Q: What is the target, and where does the binder sit?

A: It is the autoproteolytic subunit of Pseudomonas DNA polymerase V, an error-prone enzyme that copies damaged DNA. A 65-residue minibinder pairs with a strand near its C-terminus. All structures and outcomes here are computed, and none has been checked by experiment.

Q: Here is the target: MNVVSAHPLTPTDQPLQVLAGSVAGGFPSPAADYYEAPISLDVLLNIRAPHVWIVQVEGDSMRDVGIYDGSRLVVDRAITPCSGHIVMAYVDNQPLVKRLARSAGGWQLESANPDYSPIAPSEYGTIEVFGVVTWCLTPHAL

And here is the starting binder: SEIRKYELEVGGEPIVEIKLFVDSEDQEREFLYEVLKLLLEMIKDEEIREHIKEEMRERGFEVDV

This is the structural model for those sequences.
Amino acid sequence: MNVVSAHPLTPTDQPLQVLAGSVAGGFPSPAADYYEAPISLDVLLNIRAPHVWIVQVEGDSMRDVGIYDGSRLVVDRAITPCSGHIVMAYVDNQPLVKRLARSAGGWQLESANPDYSPIAPSEYGTIEVFGVVTWCLTPHAL
Amino acid sequence: SEIRKYELEVGGEPIVEIKLFVDSEDQEREFLYEVLKLLLEMIKDEEIREHIKEEMRERGFEVDV
């Protein structure tokens, strides 16, 4: 699953309103007319914490966990990544969304789609786990 | 982690699907609260907003927006 864009939720006003507008070409429905991003101090403090990021993805390698092309993910950089977590990681400097699995040589990167093979530790030079995916929003195409 | 699925509907019309990726029931409740608060920030339609607030009240969440 390739990452298209990533933005901290803490930056001022770009975030979900802009992303919903940018993806509105992908969900032209009555639901699209409902999305605007009002600002609340309490929400800003809890959701825009410096370790929380919103990430737009593309592709289908994670479809079996309900992450689809155009889904919006929230990534939390304060959670320690463990085996079984879905993460955003830079693998040979490429940002990907994959499931972590412990393997003899380090992290194995697993897809949630049988059409995609796992990436073994021997198949990449570098990995940096950016953060753990905590939840996903998928607007309905009404 | 485990997957928890929620569907937000208004008047029988589905609006958004929510997937939580959680390690515990405590984490599930925490993430659901965060999602519902964010949706309440994003959505201006008063009917949809009231449905979100009602869902939050039924779950014992604070509703101050």

How do they meet?

A: The binder's second strand forms backbone hydrogen bonds with target T134, C136, T138 and H140, while its first helix covers target W135.

Q: What does the binder substitution pair I3Q/E13Y do?

A: It is predicted to be strongly deleterious. Binder I3 rests against target V65, and binder E13 grazes target L142. The variant has no reliable placement. Glutamine may spoil a hydrophobic contact, but either substitution could be responsible.

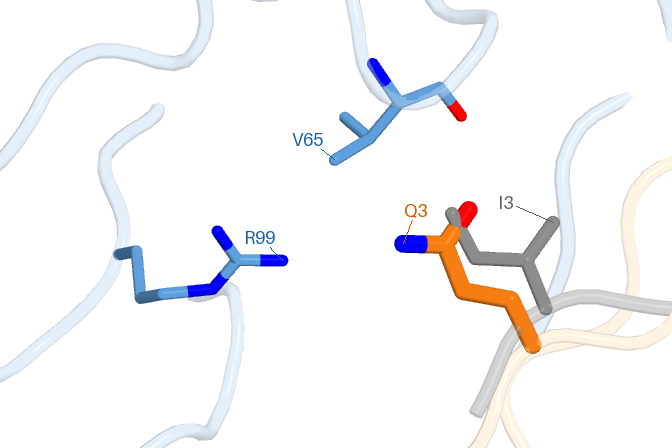
I3Q is shown by target V65 and R99, with the old side chain gray, the new orange and target residues blue. Each close-up shows one of several predicted models, with close polar atoms joined by dashes; only those that persist from model to model count as bonds in the text.

Q: What about Q27N/F31N/I48M?

A: The modelled interface deteriorates sharply, leaving the pose uncertain. Originally, binder Q27 brushes target I79, binder F31 covers target T134 and W135, and binder I48 meets target Y34. Trading an aromatic ring for a small amide is a plausible cause.

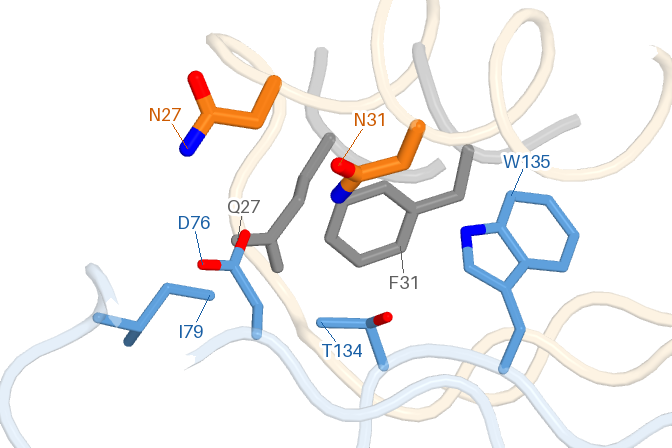
F31N and Q27N are shown with target D76, I79, T134 and W135.

Q: And S1D/I15A?

A: This is expected to hurt badly. Binder S1 only skims target G84 and H85, whereas binder I15 lies against target Y34 and bonds through its backbone to target H140. Alanine could keep that bond but offers less packing, though no dependable pose confirms this.

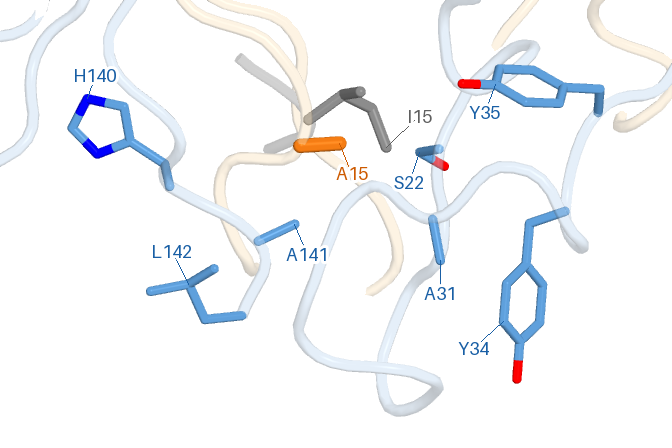
I15A is shown near target Y34, Y35, H140 and L142.

Q: How does P14T/K19T fare?

A: It is predicted to be beneficial and becomes the running best. Binder position 14 keeps target H140 but loses target L142. Binder position 19 leaves target G66 but retains its backbone bond to target C136, and binder E7 loses its hydrogen bond to target H140. These losses don't explain the gain; perhaps threonine's preference for strands steadies the pairing.

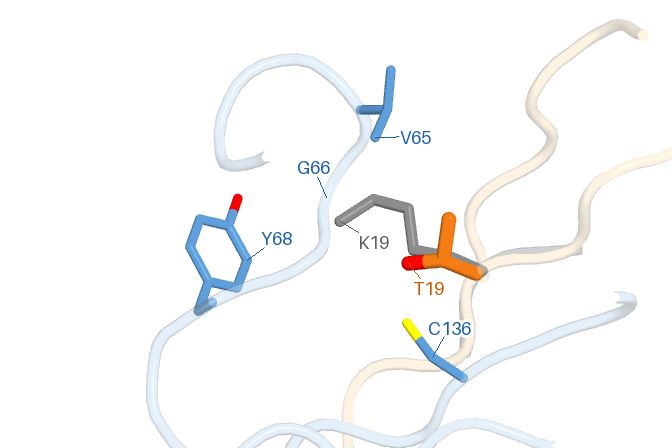
K19T is shown with target V65, G66, Y68 and C136.

Q: What happens with F21L/L38V?

A: The modelled interface deteriorates greatly, and no clear pose remains. Binder F21 nestles among target V65, I67, I86 and V133 through C136, while binder L38 touches target L9 and W135. Smaller side chains probably underfill these largely hydrophobic surfaces.

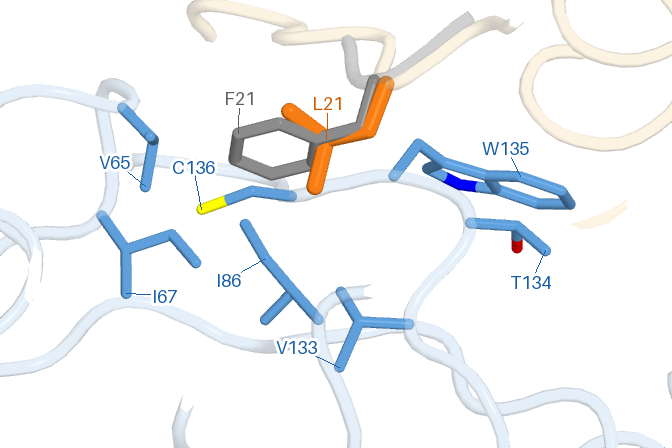
F21L is shown among target V65, I67, I86 and V133 through C136.

Q: And E17Y/F31Y?

A: The pair is expected to hurt. Binder position 17 still engages target T138 and H140, binder position 31 still covers target T134 and W135, and binder V16 adds contact with target T138. The contacts leave the decline unexplained.

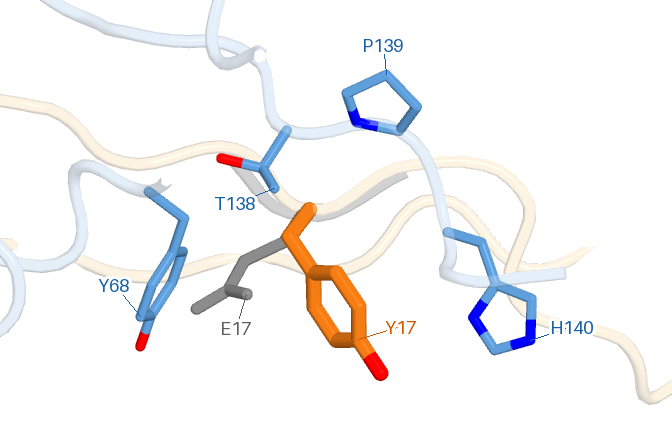
E17Y is shown with target Y68, T138, P139 and H140.

Q: What of I3M/D23Y/L39M?

A: It is predicted to be highly deleterious, with no trustworthy pose. In the running best, binder I3 and L39 touch target V65 and L137 respectively, and binder D23 hydrogen-bonds to target H85. A bulky tyrosine may break that bond, though the methionines could also contribute.

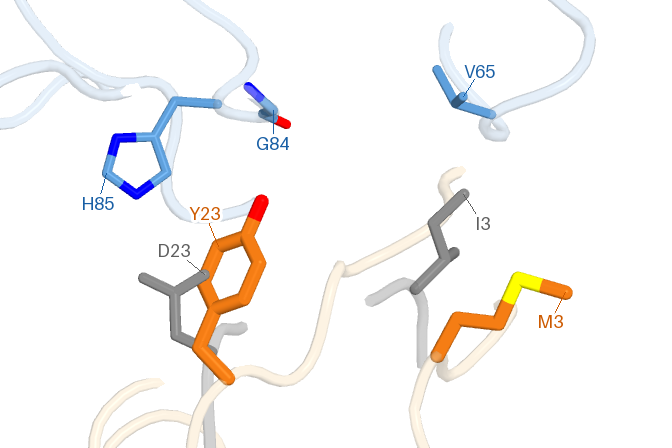
D23Y and I3M are overlaid on the earlier pose near target V65, G84 and H85.

Q: How about T14N/L20Q?

A: These are expected to hurt severely. Binder T14 contacts target H140, and binder L20 leans on target W135. The variant cannot be placed reliably, possibly because a polar amide is a poor substitute for leucine against the tryptophan ring.

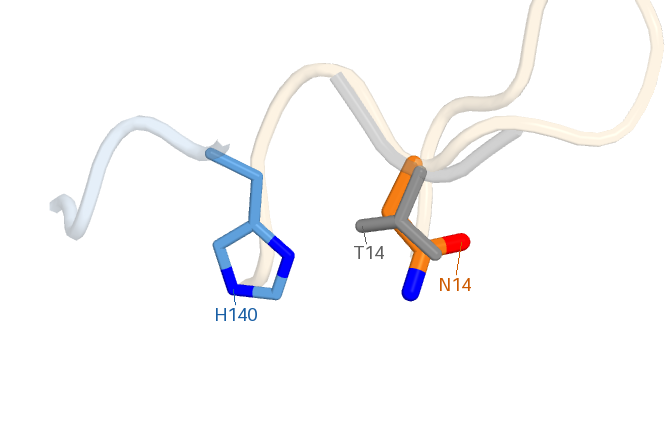
T14N is overlaid on the earlier pose beside target H140.

Q: What does T19I/D23H do?

A: The modelled interface deteriorates drastically, and the docking becomes uncertain. Binder T19 bonds to target C136 through its backbone, as isoleucine also could. That casts suspicion on losing binder D23's hydrogen bond to target H85, but this trial cannot separate the two.

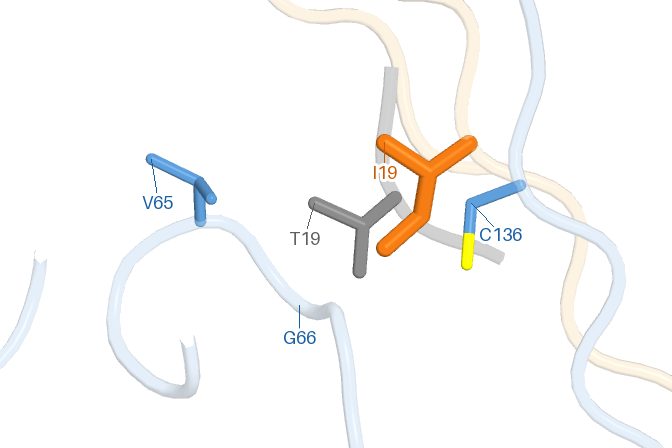
T19I is shown with target V65, G66 and C136.

Q: And E17D/K37G/D64N?

A: The modelled interface improves, and all three are carried forward. Binder D17 keeps the backbone bond to target T138 and now hydrogen-bonds to target H140, perhaps because the shorter acid is better positioned. Binder positions 37 and 64 had no stable contacts; now the glycine grazes target I39 and the asparagine forms a backbone bond with target P38. The pose shifts, bringing binder Y33, E34 and L38 to target V43, N46 and I47 respectively. No single substitution can take the credit.

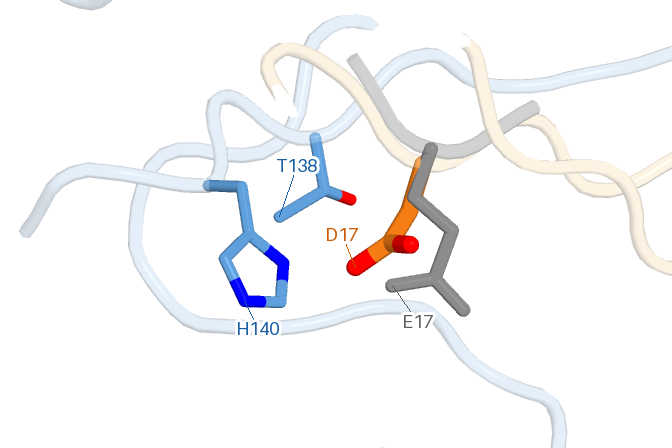
E17D is shown by target T138 and H140, with the old binder overlaid on the new pose.

Q: What comes of F31Y/V35A?

A: It is expected to help, and becomes the running best. Both binder positions stay on target W135, and the tyrosine retains target T134. As the pose moves, binder T19 gains a hydrogen bond to the backbone of target G66, while binder E34 loses its bond to target N46. Since F31Y fares worse alongside E17Y, context seems to matter: alanine, one helical turn away, may let the helix settle differently.

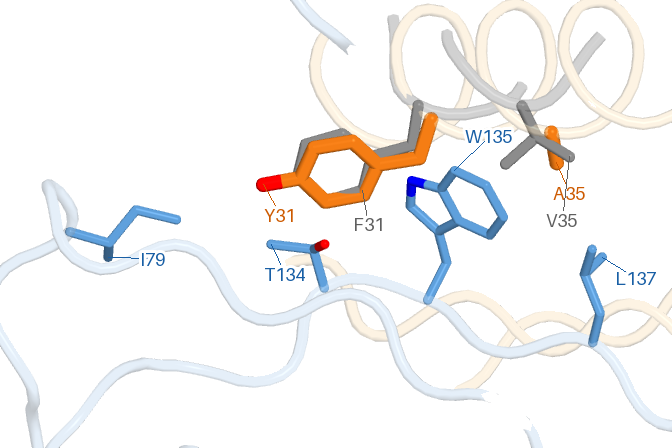
F31Y and V35A are shown with target I79, T134, W135 and L137.

Q: What about A35H/L40V?

A: This is predicted to be very deleterious, yielding no convincing pose. Binder A35 sits against target W135, and binder L40 against target P38. Histidine may crowd a space that accepts alanine or valine.

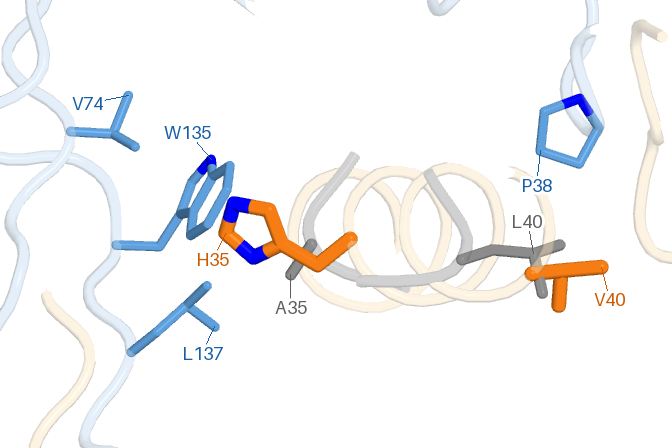
A35H and L40V are overlaid on the earlier pose near target P38, V74, W135 and L137.

Q: And F21A/R49Y?

A: The modelled interface deteriorates steeply. The binder shifts, and neither position holds a stable contact. Binder R49 only brushes target P38 beforehand, so the likelier cause is losing binder F21's extensive packing and its backbone bond to target T134.

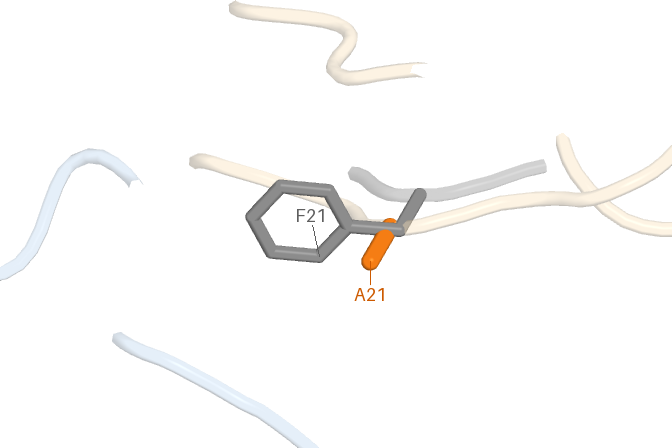
F21A is shown with the old binder overlaid on the new pose and no target residue near enough to draw.

Q: How does I15M/F21Y compare?

A: It is predicted to be neutral, so the running best stands. Binder Y21 keeps the ring's contacts and adds a hydrogen bond to the backbone of target V65. In the shifted pose, binder M15 lacks the contact with target L142, and binder T19 loses its bond to target G66. Gains and losses may cancel.

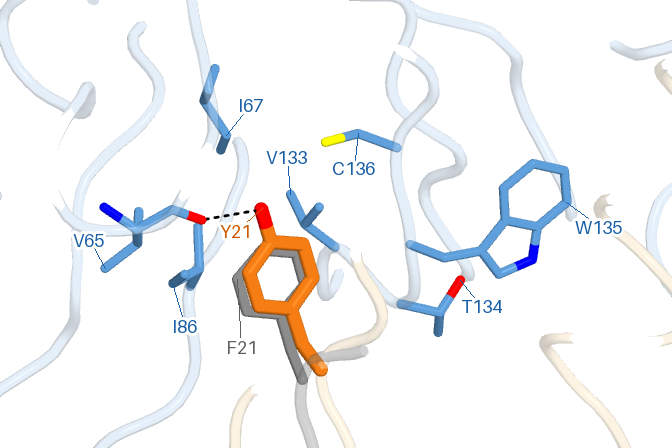
F21Y is shown among target V65, I67, I86 and V133 through C136.

Q: What does T19I/N64D bring?

A: It is expected to hurt. Binder I19 keeps the backbone bond to target C136 but, lacking a hydroxyl, touches target G66 without a hydrogen bond. Binder position 64 loses light contacts with target E36, A37, I39 and S40. The pose shifts, and new interactions, including a salt bridge from binder E34 to target R48, apparently fail to compensate.

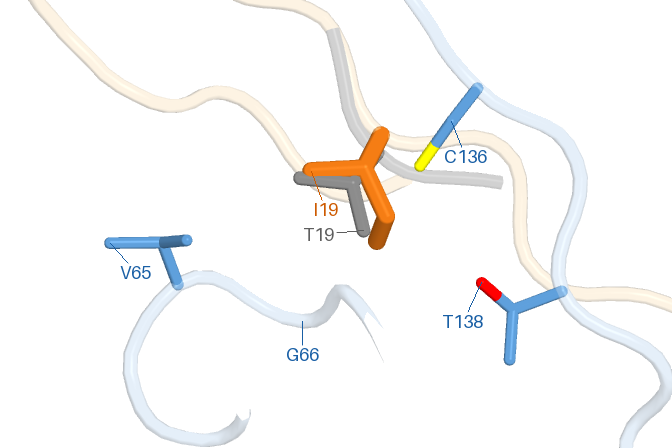
T19I is shown with target V65, G66, C136 and T138.

Q: And Y31L/L40Y?

A: The pair is predicted to be deleterious. Binder L31 still meets target T134 and W135, and binder Y40 reaches target I39 as well as P38. The contacts give no clear reason, although leucine may cover the tryptophan less well than a ring.

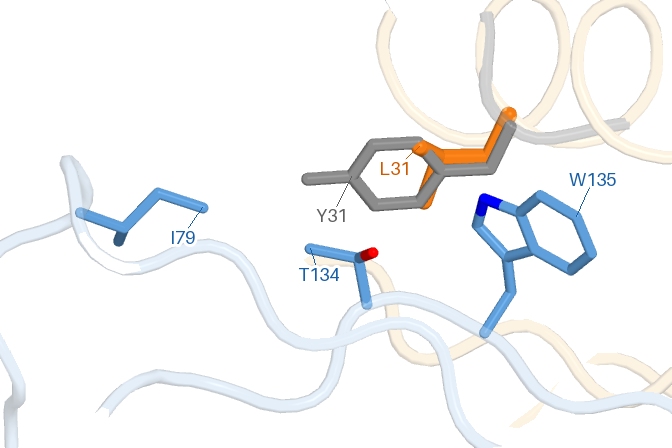
Y31L is shown with target I79, T134 and W135.

Q: What about V16M/M42F?

A: The modelled interface holds about level, and neither is kept. Binder M16 adds target T138 to the existing contacts with target L137 and P139. Binder position 42 has no lasting contact either way.

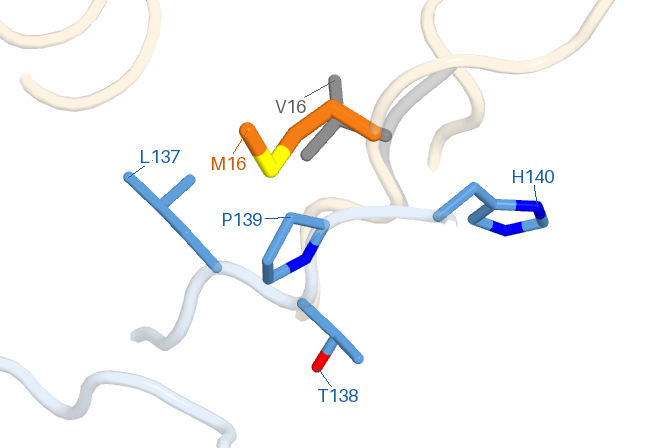
V16M is shown with target L137, T138, P139 and H140.

Q: Which design is best overall?

A: The one carrying P14T/E17D/K19T/F31Y/V35A/K37G/D64N, whose interface is confidently predicted and far better than at the start.

Its sequence is: SEIRKYELEVGGETIVDITLFVDSEDQEREYLYEALGLLLEMIKDEEIREHIKEEMRERGFEVNV

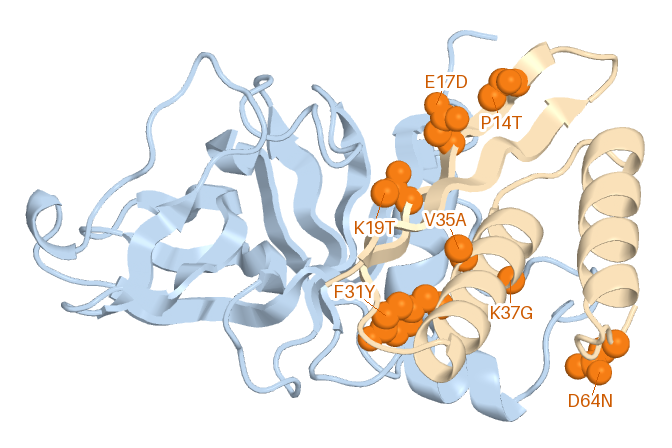
The final complex is shown with the target pale blue, the binder pale orange and side chains that differ from the start as orange spheres.

Q: What does this target want from a binder?

A: The predictions favor a strand pairing with target T134 through H140, anchored by phenylalanine or tyrosine at binder position 21. They favor short polar partners around it: binder D17 for target H140, binder T19 for target G66 and binder D23 for target H85. Target W135 appears best covered by binder L20 and L38, with an aromatic ring at binder position 31 and a small residue at 35.

They argue against shrinking binder position 21, putting amides at hydrophobic binder positions 3, 20 or 31, and adding bulk at 23 or 35. Because the substitutions come in groups, each preference remains an inference.